Client: The target is an invasion associated locus B family protein from Pluralibacter gergoviae: MPQWQYVLSALLIAAGTLLTTAQGASHEHWSIAQARERPLQIESWVLDCTGAQQPCQVFQELTRTDTGRRALLVKFVPSGMKKVRMIVGTPLGVNLENGVAFTPDHNLLPTVLPFSGCLHEGCLAEANIDGARAVEGLTSMDIRYLQGQTPVNFSLNLKGLSAALTMAQRHFERHASGTEQ

The starting design is a 65-residue minibinder: KKVEIKSKNGKSYYLYEEGIDPKTGAMKYVAVNKDDGSKKTIYITFSELRKMSEEEKLEFVRDRL

A model of the two together, with the target as the first chain:
């Protein structure tokens, strides 16, 4: 799935952060049915469940306004029971031996992710995390990489991520167990 | 972003993350003593960070305070 599709979908959802919780009856949970029809904007995060044979994805992408090219992608994809794949995308031209450093607001020091490869859109660094609980309670995260010899830093707002990722993970686990309705 | 940390001899510091040092590629931190304002600079390479547990990272910093 091209990353540009979910960026365009986020732009079609007016007013930046939208909560479509009219279907989330007793909890602050988003409806999977809504996310299957179109990507949902949950604070700064996009929940995209529109792929019929794909797990939901939860992501945030930043692009340079002058070129339209990727500055940063952060994506979470359920990958197993209580397992989530975290993907960080950078531009091309990054220092591959360094990797990407990220620091959640509750950690004192960063975790370094090695790059797994590069595509036309940029380079990817990946890790597995212990499900949506790994991001529970986090409000921000710093992400750092070297592009050439230039340090690049982003401070991301994680508000909404835990809720979006919990829904994505529940959907994945129901589908994987054959109990999906 | 700053966090509070104590050295092994009981002095308290604010630890500031300064980001990636472009000359070395290492992560740069500045520790500021809360009592007298003196500063210590700590560099930690990405290779070192990748090899350490969270507990080991904390000890790495405390050893240099």
């Amino acid at each position: 799935m091209p990353q540009w599709q979910y960026v365009l979908s986020a732009l079609l959802i007016a007013a930046g952060t939208l909560l479509t919780t009219a279907q989330g009856a007793s909890h602050e949970h988003w409806s999977i049915a809504q996310a299957r029809e179109r990507p949902l904007q949950i604070e700064s995060w996009v929940l995209d469940c529109t792929g019929a044979q794909q797990p939901c994805q939860v992501f945030q992408e930043l692009t340079r306004t002058d070129t339209g090219r990727r500055a940063l992608l952060v994506k979470f994809v359920p990958s197993g029971m209580k397992k989530v794949r975290m993907i960080v995308g950078t531009p091309l031209g990054v220092n591959l031996e360094n990797g990407v450093a990220f620091t959640p607001d509750h950690n004192l020091l960063p975790t370094v992710l090695p790059f797994s490869g590069c595509l036309h859109e940029g380079c990817l660094a990946e890790a597995n995390i212990d499900g949506a609980r790994a991001v529970e309670g986090l409000t921000s995260m710093d992400i750092r990489y070297l592009q050439g010899q230039t340090p690049v830093n982003f401070s991301l707002n994680l508000k909404g991520l835990s809720a979006a990722l919990t829904m994505a993970q529940r959907h994945f686990e129901r589908h994987a167990s054959g109990t999906e309705q | 972003k700053k966090v509070e940390i104590k050295s092994k001899n009981g002095k308290s510091y604010y630890l500031y993350e300064e980001g990636i040092d472009p000359k070395t590629g290492a992560m740069k931190y500045v520790a500021v003593n809360k009592d007298d304002g003196s500063k210590k600079t700590i560099y930690i390479t990405f290779s070192e960070l990748r090899k350490m547990s969270e507990e080991e990272k904390l000890e790495f910093v405390r050893d240099r305070l």

How does it sit?

Consultant: The structures and outcomes here are all computed, with none measured by experiment. The binder gathers around a hydrophobic target loop, with V3 against target L108, and Y29, I44, K57 and V61 against target L109. Binder M27 and L49 meet target P110, while binder F46 covers target N98, G99, A101 and V112. On the binder's second strand, E17 forms a salt bridge with target R144.

Client: Rate the binder mutation S47K as positive, negative or null for affinity.

Consultant: Null, by prediction. Neither serine nor lysine holds a steady target contact from this spot in the first helix. The starting design remains the running best.

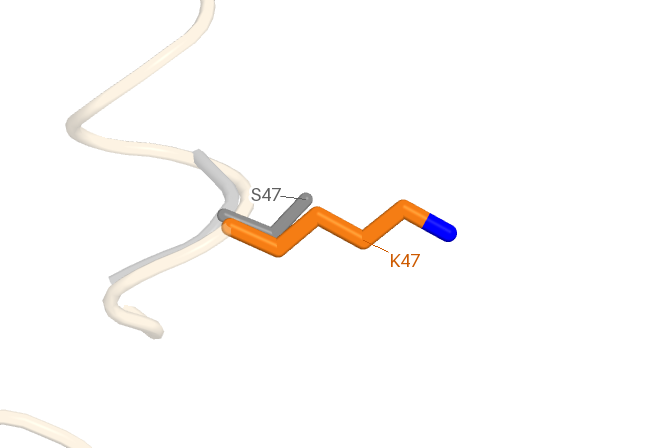
S47K, with no target residue near enough to draw; close-ups show old side chains in gray, new ones in orange and target residues in blue. These views use one predicted model apiece and draw its polar contacts as dashes; only those that persist from model to model count as bonds in the text.

Client: If K1R were adopted, would it be worth keeping?

Consultant: Yes, predicted binding improves, and it becomes the running best. The lysine only grazed the target, whereas arginine rests on target T103 and hydrogen-bonds to the backbone of P104 and N107. Its broad guanidinium group can reach several acceptors, which may outweigh the loss of binder E54's bond to target N107.

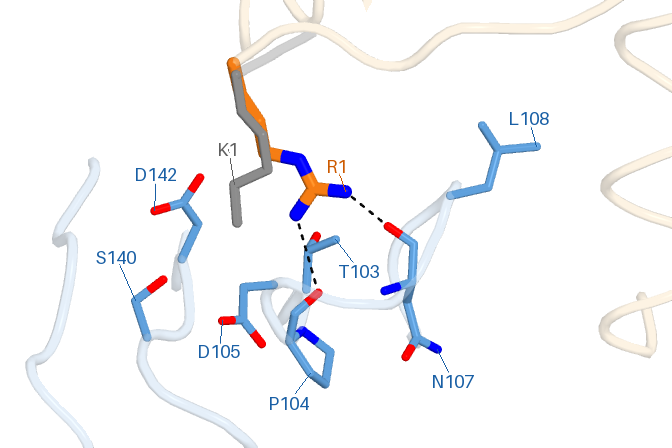
K1R beside target T103, P104, D105 and N107.

Client: Relative to the running best, would R1L/I44V raise or lower binding?

Consultant: It is expected to lower it. Leucine's side chain cannot make the arginine's hydrogen bonds, and the shorter valine on the fourth strand no longer reaches target L109. Either loss could be responsible.

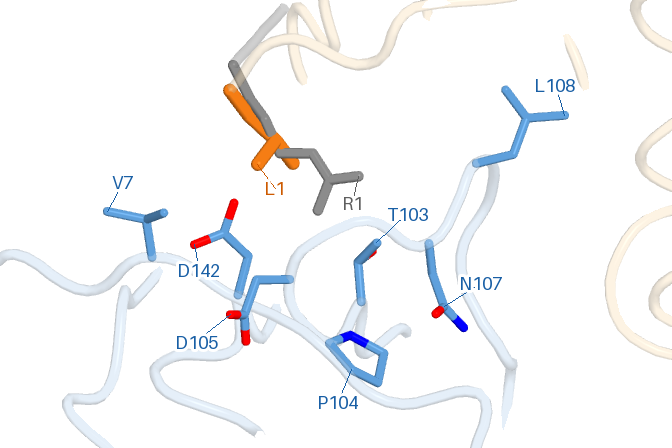
R1L near target T103, P104, N107 and D142.

Client: Quick sanity check on E17P/G19P/I20L/F46V: gain, loss or wash?

Consultant: A large predicted loss. The salt bridge to target R144 goes, binder L20 lacks the isoleucine's contact with target P151, and binder V46 gives up target G99, V100 and A101. Two prolines may also strain the second strand, so no single mutation can take the blame.

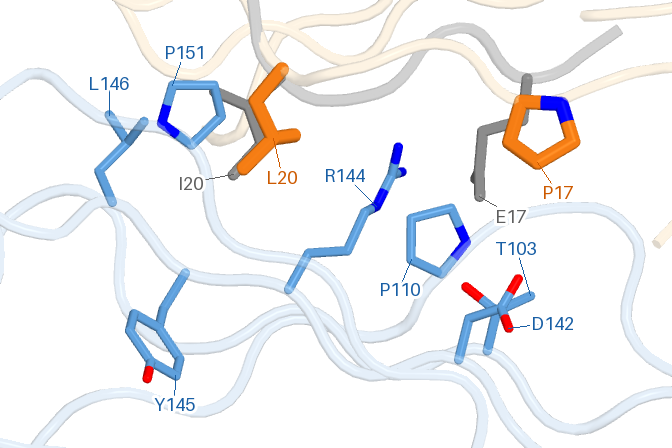
I20L and E17P with target R144, Y145, L146 and P151.

Client: Would the Y29L/K57Y mutant hurt the binder's grip?

Consultant: Yes, predicted binding weakens greatly. Both original residues lay against target L109, and the lysine also bonded to the backbone of target P110. Disturbing that hold on the loop is a plausible cause, but the mutant cannot be placed reliably, so its contacts are unknown.

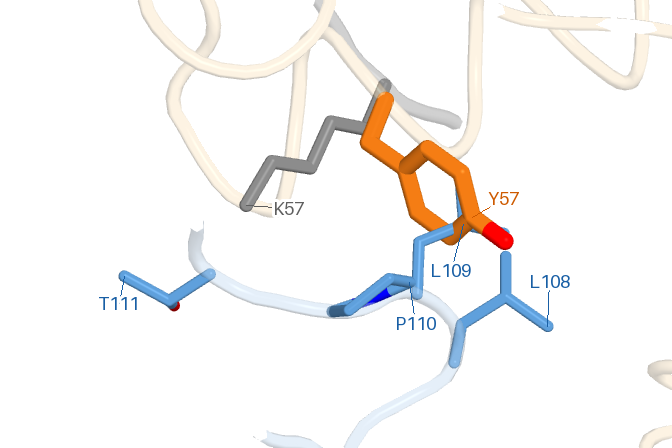
K57Y laid onto the earlier design's pose, with target L108, L109, P110 and T111.

Client: Does G25Q/M27Q enhance binding?

Consultant: No, modelled binding falls sharply. On the binder's third strand, G25 made a backbone hydrogen bond to target N98, and M27 leaned on target R144. Two polar glutamines may fit poorly here, though the mutant's position is too uncertain to tell.

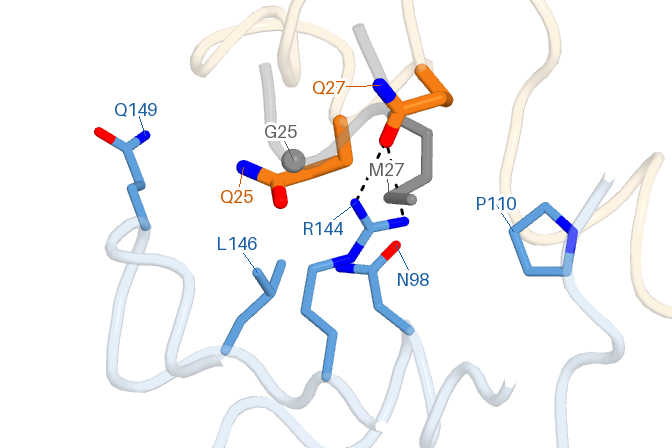
G25Q and M27Q with target N98, P110, R144 and L146.

Client: How would you rate E17L/V61A: positive, negative or null?

Consultant: Strongly negative, as computed. Leucine cannot form the salt bridge with target R144, and alanine offers less surface than the valine that touched target L109. That is inference from chemistry, since no dependable bound arrangement emerges.

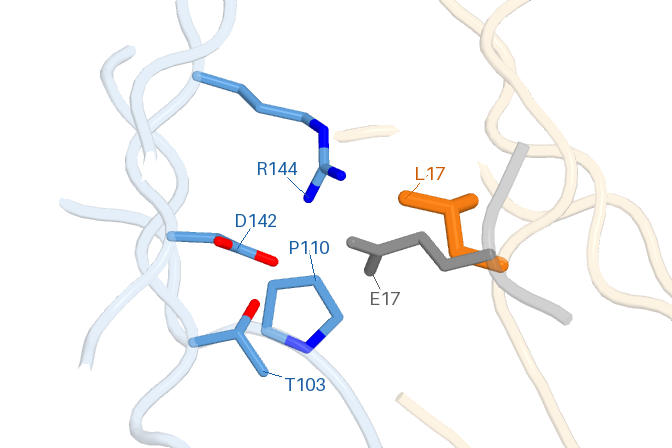
E17L near target T103, P110, D142 and R144.

Client: Would E17T/F46L be worth keeping?

Consultant: No, predicted binding declines. Threonine loses the charge pairing with target R144. Leucine keeps target N98 and V112 but drops G99, V100 and A101, as valine did. This patch may prefer a broad ring, although both mutants also changed binder E17.

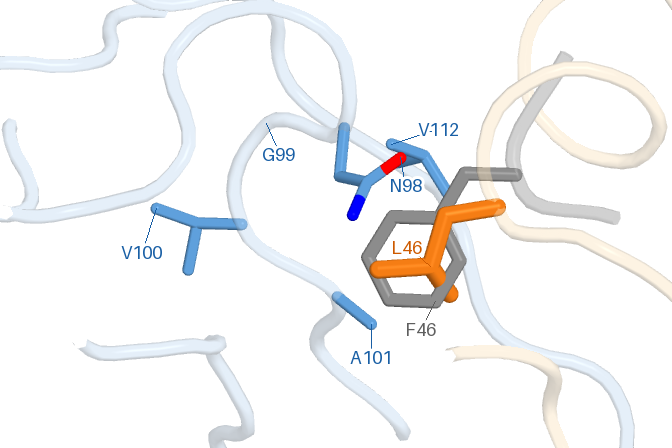
F46L against target N98, G99, V100, A101 and V112.

Client: Would you expect R1A/E54R to raise or lower binding?

Consultant: Lower it considerably, the predictions say. Alanine loses all of binder R1's contacts with target T103, P104 and N107. The new arginine in the second helix only skims target N107, much as the glutamate did, and seems to offer nothing in exchange.

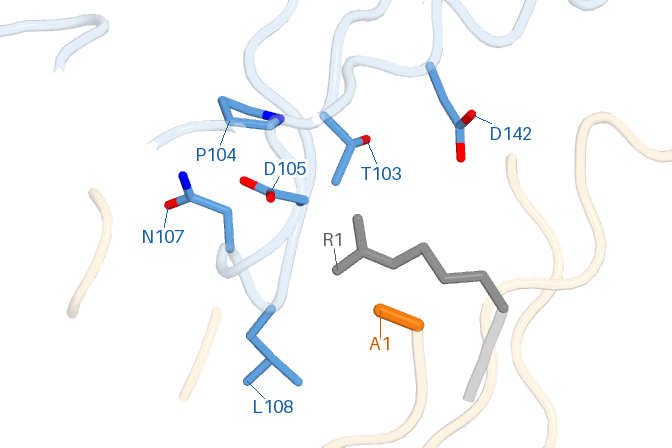
R1A beside target T103, P104, D105 and N107.

Client: G25A/Y29F/S47K/L58I: gain, loss or wash?

Consultant: A predicted gain, and all four mutations enter the running best. Binder F29 keeps target L109 and adds P110, so shedding the hydroxyl may suit this nonpolar stretch. Binder A25 loses the backbone bond to target N98, K47 has no steady partner, and I58 touches target L108 as leucine did. Elsewhere, binder E17 gains a hydrogen bond to target T103. The credit cannot be assigned to any one change.

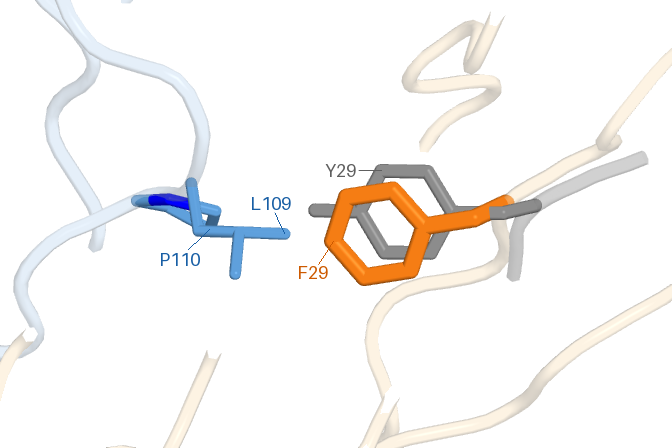
Y29F with target L109 and P110.

Client: Would I5R/M27F hurt the grip?

Consultant: No, it is predicted to improve it, making this the running best. Binder F27 retains the methionine's contacts with target P110 and R144 and extends to A101. A flat ring plausibly fills that space better. Neither residue at binder position 5 engages the target steadily, though this pair alone cannot separate the effects.

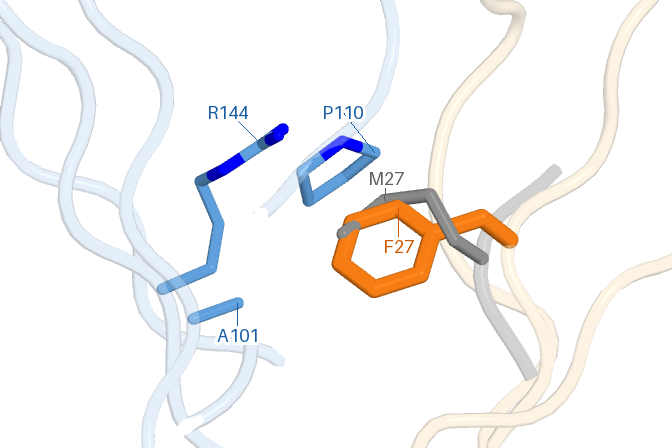
M27F among target A101, P110 and R144.

Client: Does R50M enhance binding?

Consultant: No, computed binding is about the same, so binder R50 stays. Methionine gives up hydrogen bonds to the backbone of target E97 and N98, but lies against N98 and keeps V112 and P114. Packing may be enough at this position.

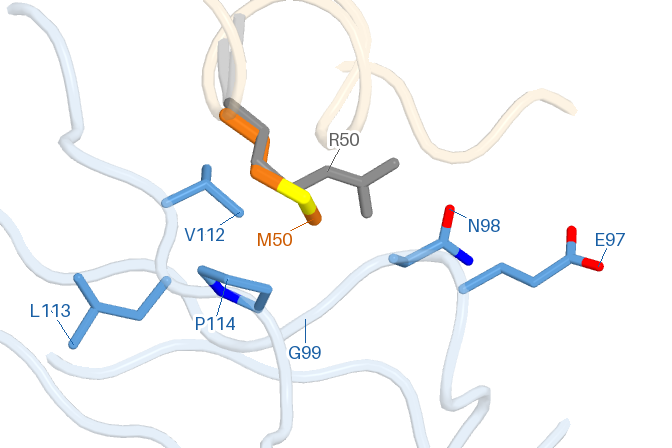
R50M with target E97, N98, V112 and P114.

Client: Is K2S positive, negative or null for affinity?

Consultant: Most likely null, going by the prediction. This binder loop position has no lasting target contact as lysine or serine, and the running best is unchanged.

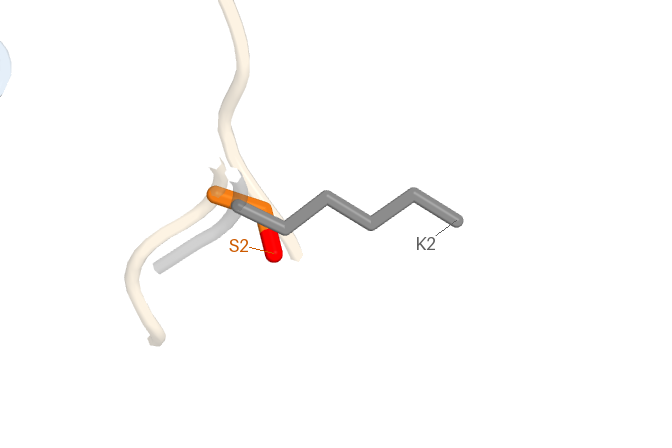
K2S, with no target residue close enough to show.

Client: If I44F/F46Y were adopted, would it be worth keeping?

Consultant: No, binding is predicted to decline. Binder F44 settles onto target L109, which the isoleucine was only brushing. Binder Y46 adds target G99 and V100, plus a hydrogen bond to the backbone of R144. These added contacts don't explain the decline; crowding or the cost of burying a hydroxyl might.

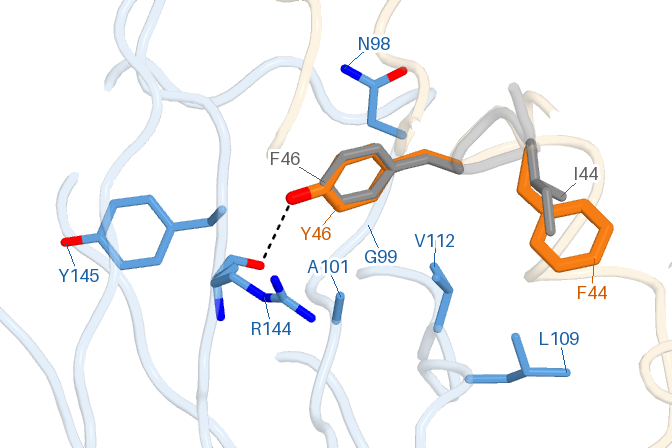
F46Y and I44F with target N98, A101, L109, V112 and R144.

Client: Against the running best, would L15F/F46Y/K47M/L49F raise or lower binding?

Consultant: Lower it, by a wide predicted margin. Both new phenylalanines add contact with target L109, and the tyrosine again bonds to the backbone of target R144. However, binder K47 forms a salt bridge with target E97 in the running best, and methionine removes it. Binder F29 also loses target L108, and binder K57 stops resting on target L109, suggesting that the extra bulk displaces neighbours.

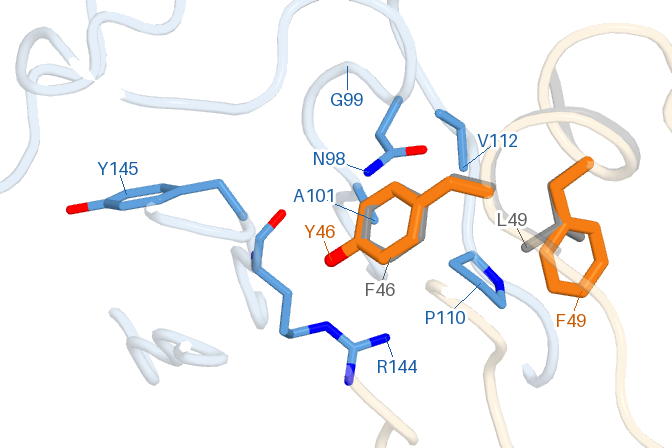
F46Y and L49F with target A101, P110, V112 and R144.

Client: Quick check on R5I/R50M: gain, loss or wash?

Consultant: A computed wash, so the running best stands. The restored isoleucine only grazes target L108, and methionine again trades its predecessor's hydrogen bonds for packing on target N98. Since R50M alone was also neutral, binder R5 appears dispensable, which points to M27F as the source of the earlier gain.

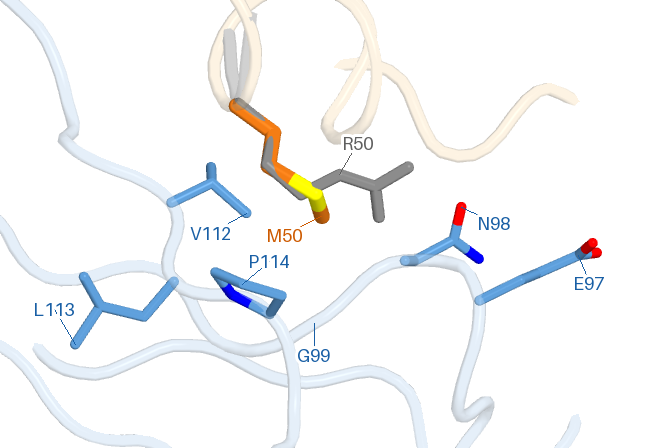
R50M near target E97, N98, G99, V112 and P114.

Client: Would F27I hurt the binder's grip?

Consultant: Yes, modelled binding weakens. Isoleucine keeps target P110 but loses A101 and R144. As a lone mutation, it suggests that hydrophobicity is not enough here and that the ring's reach and shape matter.

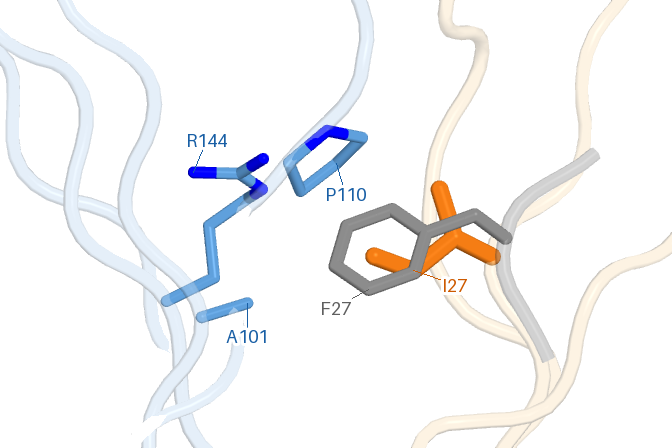
F27I with target A101, P110 and R144.

Client: Which design comes out best overall?

Consultant: The one carrying K1R/I5R/G25A/M27F/Y29F/S47K/L58I. It is predicted to bind far better than the start, with a confidently modelled interface: RKVERKSKNGKSYYLYEEGIDPKTAAFKFVAVNKDDGSKKTIYITFKELRKMSEEEKIEFVRDRL

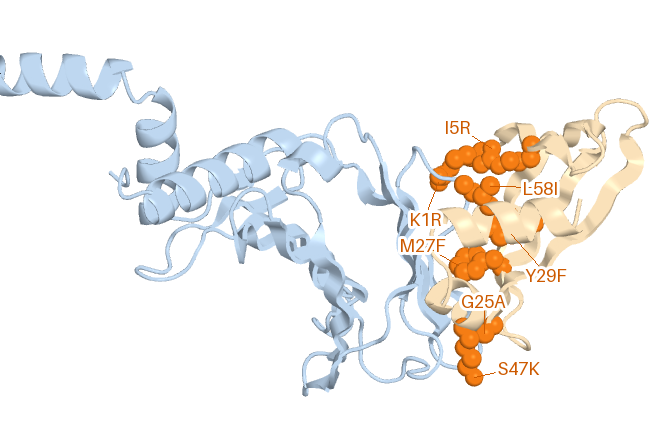
The whole final complex, with the target in pale blue, the binder in pale orange and side chains that differ from the start as orange spheres.

Client: So what does this target want from a binder?

Consultant: The predictions favor well-fitted nonpolar cover over target L108, L109 and P110 and the nearby A101 and V112. The clearest preference is for phenylalanine at binder position 27, spanning target A101, P110 and R144. Phenylalanine also appears suitable at binder positions 29 and 46, though that evidence comes from combined mutations. Binder V3, L15, L49 and V61 complete the cover with aliphatic side chains.

Around that patch, the predictions favor arginine at binder position 1 for bonding to the target backbone. Less directly, they support keeping binder E17 opposite target R144 and binder K57 along the target loop. Binder positions 2, 5 and 50 tolerate the alternatives tried.

They argue against replacing binder R1 with a nonpolar residue, swapping the rings at 27 or 46 for smaller branched side chains, and putting prolines in the second strand. Tyrosine at binder position 46 together with extra aromatic bulk nearby is also disfavored, even though it adds contacts.